Mutating a minibinder against a hemerythrin domain-containing protein

The target is a hemerythrin domain-containing protein from the Terrabacteria group.

Target sequence: MADSVVGDALEREHREIDAGLAEFRRLLGQGESRSEPLQDACRALRRHIFIEEEVLFPPLRAAGLFGPVTVMLMEHAEIWRILDELEPLVTSVGDHLVIELALASLSRVLHEHNMKEEQILYPQADQIPGVDVKREVLQLLEGGEMPTGWVCQRLAGGQ

Starting binder sequence: MRKSKSGDDERREEAIEEFFELFVEYSGGDPDPAEFFESEMSSLDELDVDDLEEELEILKELLEL

Folding the sequences together gives this model.
Amino acid sequence: MADSVVGDALEREHREIDAGLAEFRRLLGQGESRSEPLQDACRALRRHIFIEEEVLFPPLRAAGLFGPVTVMLMEHAEIWRILDELEPLVTSVGDHLVIELALASLSRVLHEHNMKEEQILYPQADQIPGVDVKREVLQLLEGGEMPTGWVCQRLAGGQ
Amino acid sequence: MRKSKSGDDERREEAIEEFFELFVEYSGGDPDPAEFFESEMSSLDELDVDDLEEELEILKELLEL
């Protein structure tokens, strides 16, 4: 059994984010307007993307995974745009139907995206030589914060 | 068909062409083909053909998910 500590930790965060989104969707369906579960899930998802794009993906690209990393970057931008649309709707107590449609779109895109990472990229990540990248990913997952103002690399095609 | 190309040259040409086709199909023509070539293909040219074909198979597997 290969040691997949980084892959396991990243998958675990996927499940935690999924659970937060699901909790908010259940609350929304019950007429509840409390936004904290969504805000927490979105914050975790943005940080997750930051960790991947700035720490995990560069050595994967250097190891030759140009195509797979490029696809993930394109999908991160789509996810980021959905988050940018969703968060103001919830903060402004927008139309619940509009919010649910955005959540359904996010969940579908994220599910397909996460499957690719979990089955293809994360196993390759465990093959990265050296302990520094793995340690940095784990430290950021434990308690790191995304830098203020950071956005994913392919948002708006580099403006 | 000319017989002057090596087997590795033909394999490399086919793999690069397929990389290009997969990205165009996936992206709907974005990034622009010339931009993709300039930014990515010099790194692909540095791989030996066995490694290039392996990367192509990984990309194909990923896109099928």

All structures and binding effects described here come from computed predictions, and none has been measured.

The first mutant is E40→K, in the binder's second helix, where the glutamate only grazes the target's F66 and T70. The predicted effect is strongly negative, and the starting design remains the parent, the best design so far. The mutant cannot be placed on the target with confidence. A plausible reason is that lysine brings a positive charge close to the target's R61 and R154.

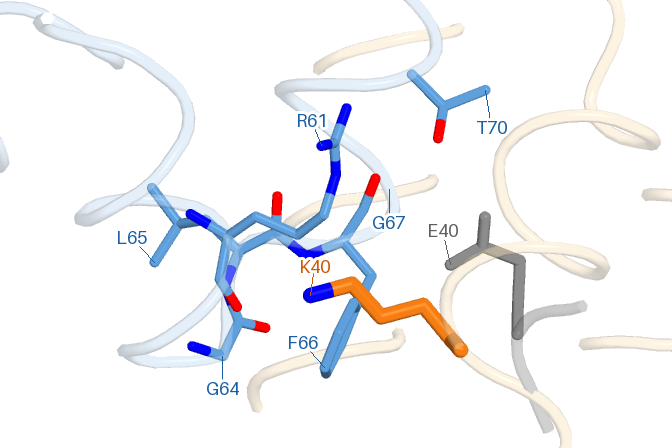
E40→K laid onto the parent's pose near target R61, F66 and T70, with the old side chain gray, the new one orange and target residues blue. Throughout, dashed lines are the polar contacts of just the one model drawn; the text counts only contacts that most of the models share.

E40→Q/L62→I/L65→M revisits that glutamate and changes two leucines. Binder L62, in the third helix, rests on the target's P68, V71, M72, K116 and I120, while binder L65, at the chain's end, lies against K116, Q119 and I120. The combination is predicted to be harmful. Again there is no reliable pose, and the loss cannot be assigned to any one mutation.

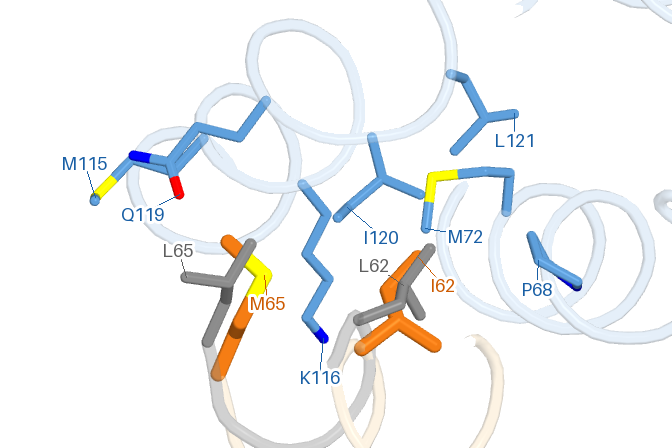
L62→I and L65→M beside target P68, M72, K116, Q119 and I120.

In S43→E/D51→S/E55→D, the second-helix serine starts out against the target's F66. In the third helix, D51 has no lasting contact and E55 meets the target's G64 and L65. The predicted effect is positive, making this the new parent. E43 forms a salt bridge with target R61, and D55 hydrogen-bonds to the backbone of F66 and G67. S51 stays clear of the target, while binder F36 and E40 both reach target R154. The charge pairing and the shorter acid's fit to the backbone are both likely contributors, though neither is tested alone.

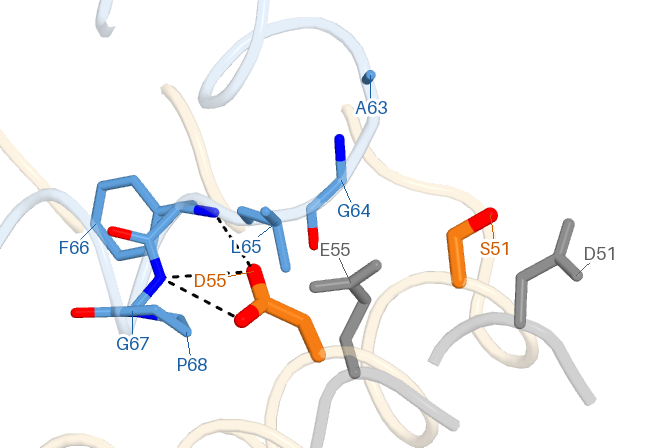
E55→D and D51→S, with the target stretch from A63 to P68.

F36→W enlarges a second-helix ring that sits on the target's T70 and R154. It is predicted to be harmless but brings no gain, so the parent stays. The tryptophan leans on target F66 instead, and binder L59 loses target P68. The larger ring seems merely to trade one patch for another.

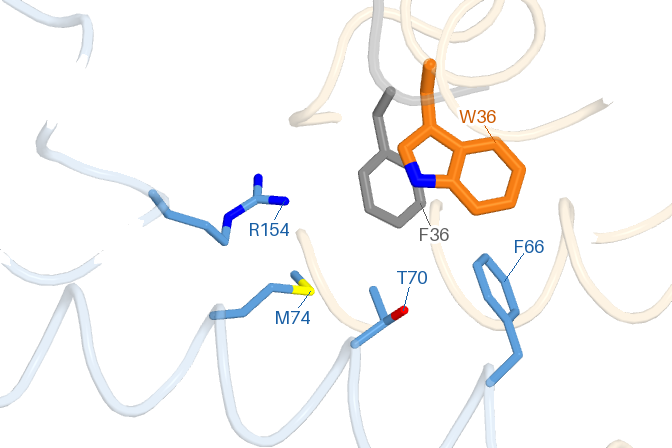
F36→W among target F66, T70, M74 and R154.

D45→P replaces a second-helix aspartate that makes no regular contact with the target. The prediction is essentially unchanged, and the proline is not kept. It makes no contact either, but its neighbors adjust: binder M41 gains target F66, F36 leaves T70 and R154, and E40 loses a salt bridge to R61. These shifts may roughly cancel.

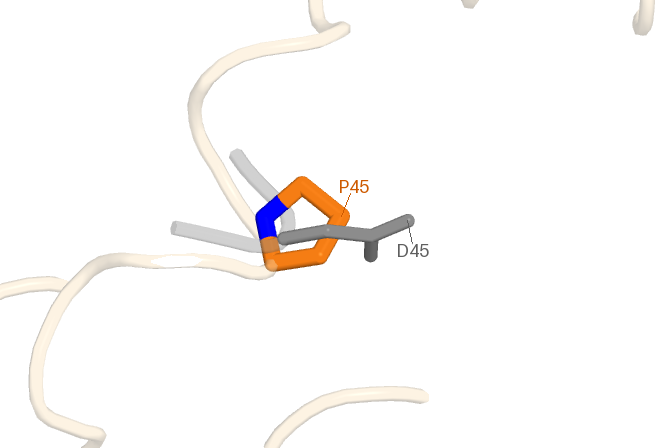
D45→P, with no target residue close enough to draw.

E61→D shortens a third-helix side chain that lies against the target's I120. The predicted effect is neutral, and the parent stands. Aspartate scarcely reaches I120, and binder F36 slips off target T70, suggesting that neither contact matters much here.

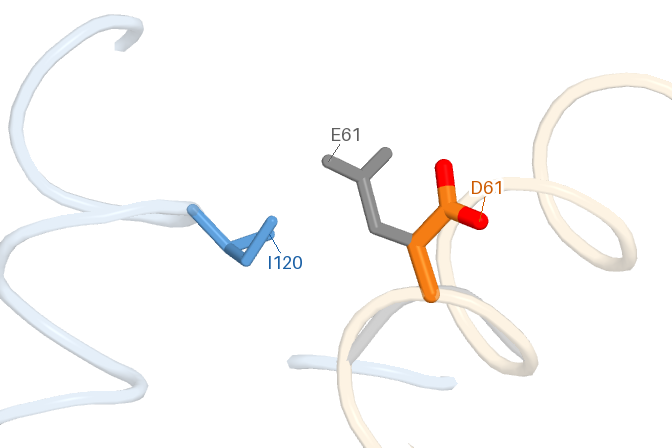
E61→D next to target I120.

Next comes F23→Q/P31→Q/E43→W. Binder F23, in the first helix, covers the target's G67 and T70, P31 is out of contact, and E43 pairs with R61 while touching F66. This mutant is predicted to be harmful. Q23 only skims the surface, Q31 touches nothing, and W43 lies against R61 and F66 without a salt bridge. Binder F36 and E40 also lose R154. Giving up aromatic packing or the charge pair could each explain the result.

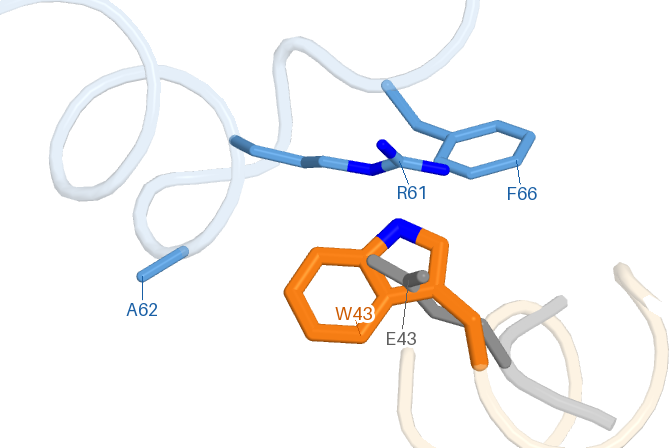
E43→W by target R61, A62 and F66.

F19→I/L44→A/L62→I alters one residue in each helix. F19 brushes the target's F66 and G67, L44 sits on F66, and L62 spans the patch from P68 to I120. Together the mutations are predicted to be harmless, with no advantage to carry forward. I19 falls out of contact, A44 still reaches F66, and I62 holds M72, K116 and I120 while releasing P68 and V71. These positions appear to allow some variety in nonpolar shape, and isoleucine at 62 is probably not the sole cause of the earlier loss.

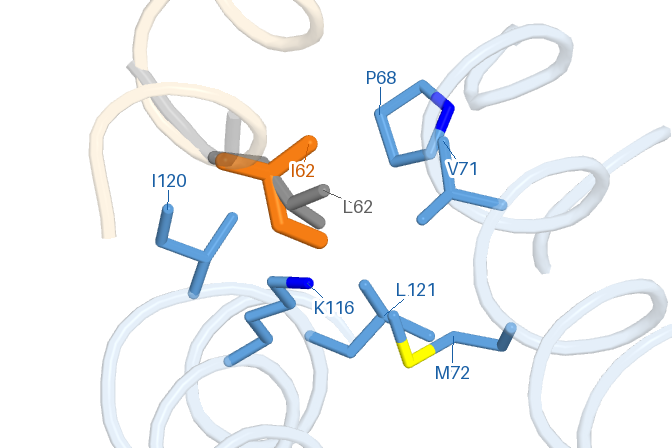
L62→I facing target P68, V71, M72, K116 and I120.

Y26→K removes a first-helix tyrosine that lies across the target's V71, M74 and E75 and hydrogen-bonds to E75. The predicted effect is negligible, so tyrosine stays. Lysine covers the same residues and forms a salt bridge with E75, but it also approaches the target's K116. That repulsion may offset the new attraction.

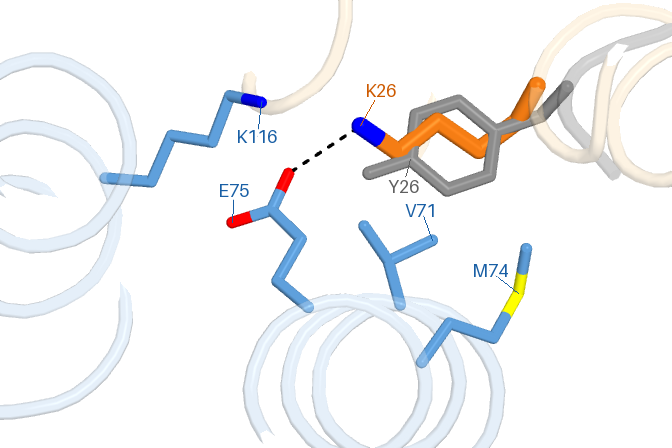
Y26→K with target V71, M74, E75 and K116.

D55→E/L65→E changes the binder aspartate that bonds to the backbone of target F66 and G67, along with the terminal leucine lying on K116, Q119 and I120. The predicted effect is large and negative. E55 keeps only the G67 backbone bond, E65 hardly meets K116 and Q119, and binder I58 loses target P68. The longer acid probably fits the backbone less well, and a charged terminal side chain is a poor substitute for leucine against I120. Their shares of the damage are unknown.

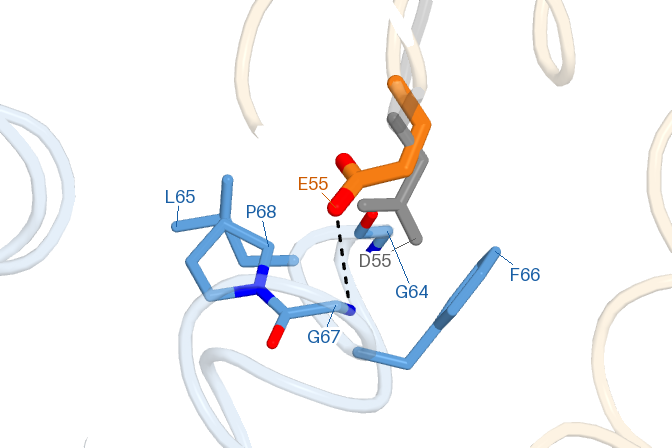
D55→E along the target segment from G64 to P68.

E40→L replaces a glutamate that, in this parent, touches the target's F66 and forms salt bridges with R61 and R154. The mutation is predicted to be helpful and becomes part of the parent. Leucine gives up the salt bridges but keeps F66, which binder L47 now also reaches. Exposed salt bridges often yield little because water competes for the charges, so a nonpolar neighbor for the F66 ring may be worth more.

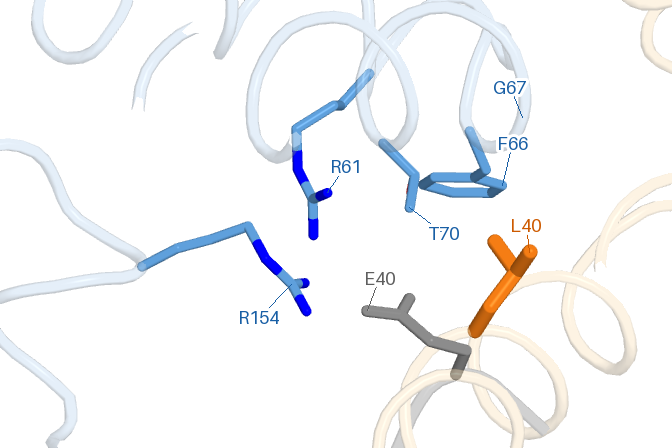
E40→L amid target R61, F66, T70 and R154.

For F36→W/D45→P/E61→A, the old contacts are binder F36 with target R154, none for D45, and binder E61 with target I120. The predicted effect is negative. W36 moves to M74, P45 meets F66, A61 touches nothing, and binder L40 comes away from F66. Disturbed packing around that ring may be the cost, although the three mutations are not separated here.

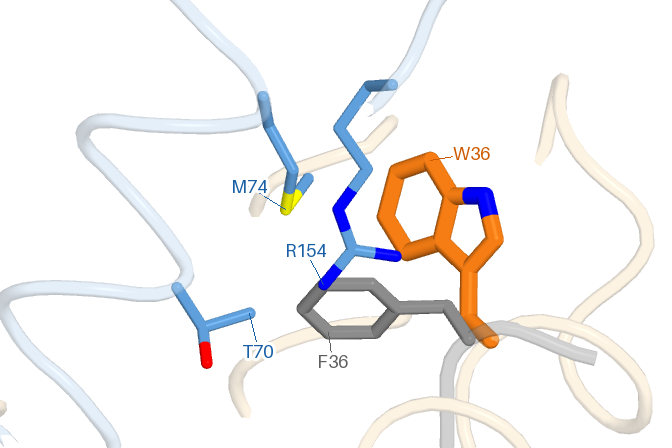
F36→W near target T70, M74 and R154.

F36→Y adds a hydroxyl to the binder ring resting on target R154. It is predicted to be harmless, and the parent is unchanged. Tyrosine makes the same contact, so the hydroxyl apparently adds nothing useful.

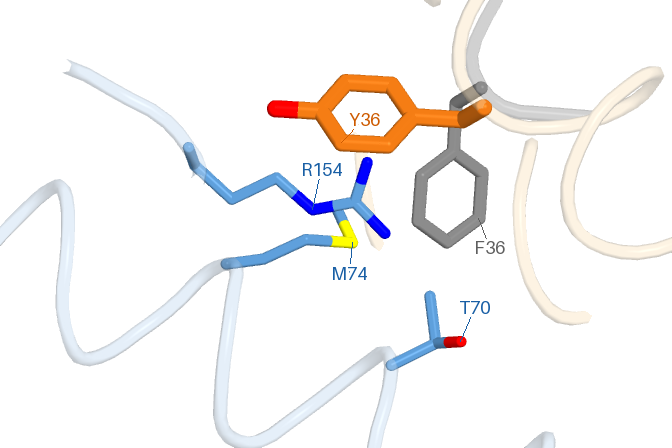
F36→Y alongside target T70, M74 and R154.

D45→P now returns alone in the parent carrying L40, where the aspartate still has no stable target contact. This time it is predicted to be harmful. P45 touches target F66 and binder E43 gains a salt bridge with R154, but binder L47 loses F66. Proline cannot donate a helical backbone hydrogen bond, and it may disturb an arrangement around F66 that matters more with L40 than it did with E40.

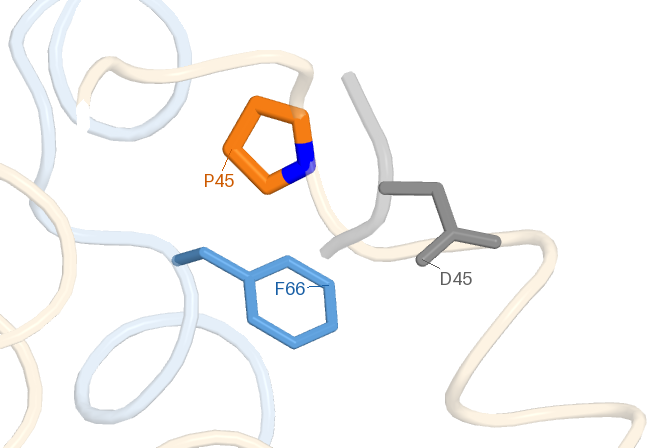
D45→P near target F66, with the old binder laid onto the new pose.

F36→W/L47→V/L59→H involves the ring on target R154, a loop leucine on F66 and a third-helix leucine on G67 and P68. The mutant is predicted to be very harmful. W36 spreads over the target's T70, L73, M74 and R154, but V47 loses contact. H59 hydrogen-bonds to the G67 backbone while giving up P68, and binder F23 leaves V71. A polar histidine in this largely nonpolar patch is a reasonable suspect, though it is not tested alone.

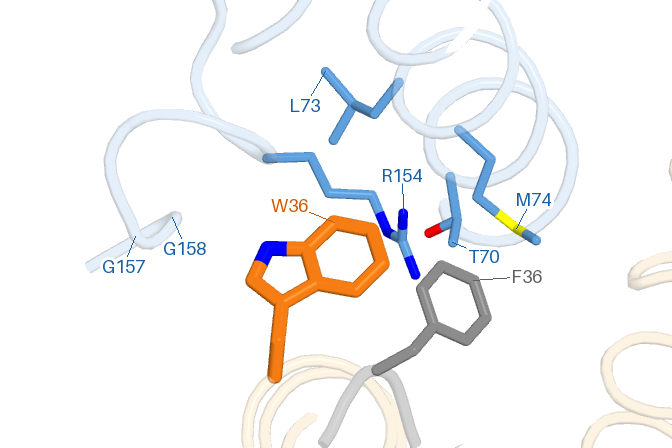
F36→W by target T70, L73, M74 and R154, with the old binder laid onto the new pose.

I58→A trims a third-helix residue that sits against the target's L65 and P68. Its predicted effect is negative. Alanine keeps only P68, while binder L59 loses P68 and L47 loses F66. Isoleucine's bulk probably both covers this nonpolar surface and helps seat its neighbors.

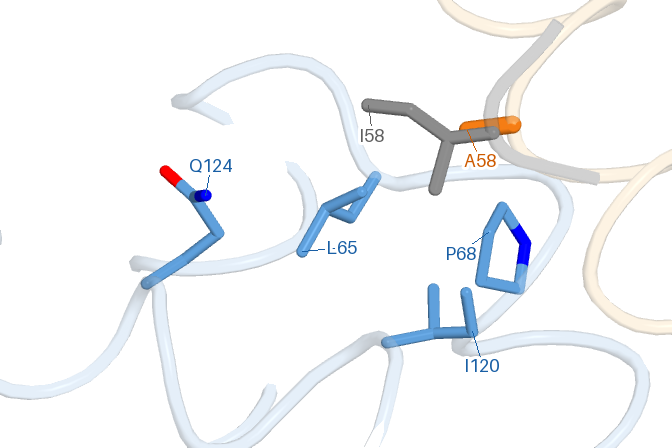
I58→A opposite target L65, P68, I120 and Q124.

In L40→I/E46→I/L65→K, binder L40 begins on the target's F66, E46 just grazes that ring, and binder L65 rests on M115, K116 and Q119. The set is predicted to be harmful. I40 retains only a faint touch on T70, I46 has no contact, and K65 barely reaches Q119. Isoleucine's branching may suit F66 less than leucine's does, and lysine may be repelled by target K116. Either could account for the loss.

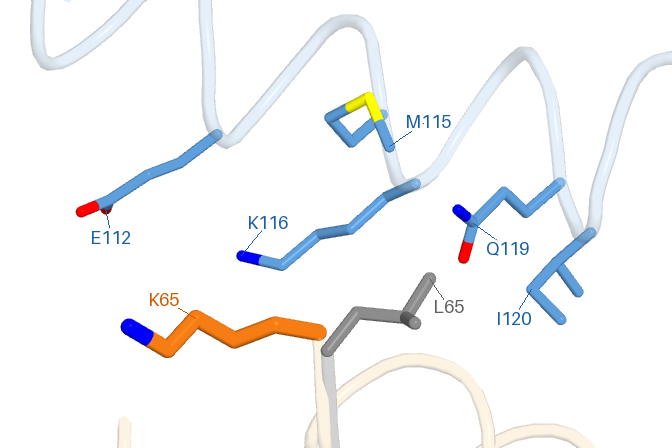
L65→K near target E112, M115, K116, Q119 and I120.

K5→T changes a loop residue near the binder's N-terminus that has no persistent contact with the target. The predicted effect is neutral, and the mutation is left behind. Threonine makes no contact either, as expected for a position outside the interface.

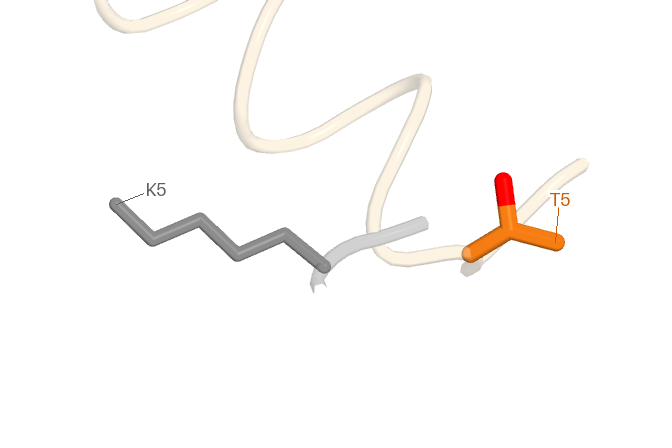
K5→T with the old binder laid onto the new pose and no target residue near enough to draw.

P33→A/F36→W pairs two second-helix changes, at a proline that does not engage the target and at the phenylalanine on target R154. The predicted effect is positive, and both join the parent. A33 lightly touches M74 and R154, and W36 lies across T70, L73, M74 and R154. Binder F23 and D55 gain F66, while L47 loses it. Removing the proline may let the helix present the larger ring well. Tryptophan alone did not help an earlier parent, however, and it made these same contacts in the unfavorable mutant with V47 and H59, so the credit belongs to the pair.

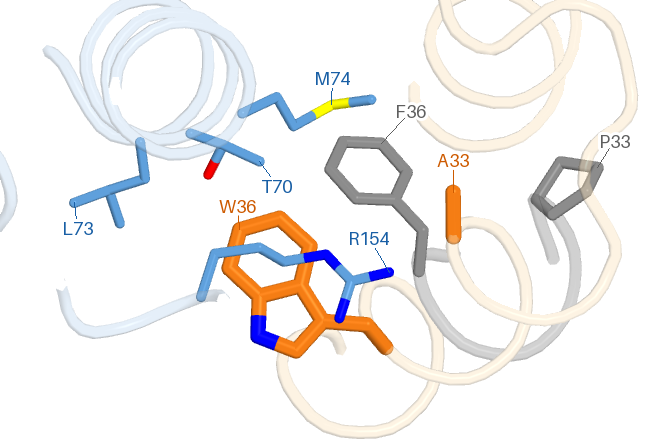
P33→A and F36→W with target T70, L73, M74 and R154.

That mutant is the best design overall. It carries P33→A/F36→W/E40→L/S43→E/D51→S/E55→D, has a confidently modelled interface, and is predicted to bind far better than the starting design.

Final binder sequence: MRKSKSGDDERREEAIEEFFELFVEYSGGDPDAAEWFESLMSELDELDVDSLEEDLEILKELLEL

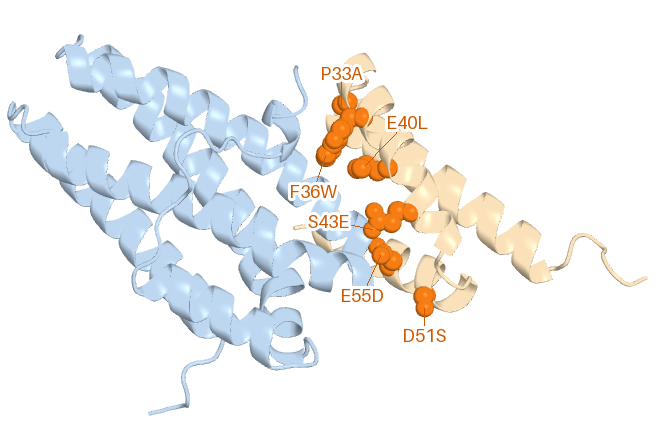
The final complex, with the target pale blue, the binder pale orange and side chains that differ from the start shown as orange spheres.

The predictions favor a binder that covers this target's exposed nonpolar surface. Binder F23, F37, L40 and L44 gather around target F66, with leucine preferred at 40 even over a glutamate that makes salt bridges. Binder I58, L59, L62 and L63 cover the surface formed by target L65, P68, V71, M72 and I120, and the binder's terminal leucine extends it toward K116 and Q119. Position 36 accommodates aromatic rings, with tryptophan favored alongside A33, where it reaches target T70, L73, M74 and R154.

The favored polar residues have specific partners: binder D55 for the backbone of target F66 and G67, and binder E43 for target R61. Position 26 accepts tyrosine or lysine opposite target E75, and position 61 tolerates a shorter acid.

The predictions weigh against lysine at binder position 40, alanine at 58, and proline at 45 once L40 is present. More tentatively, since these changes came in groups, they also disfavor a charge at 65, a longer acid at 55, polar residues at 23 or 59, and losing the acid at 43.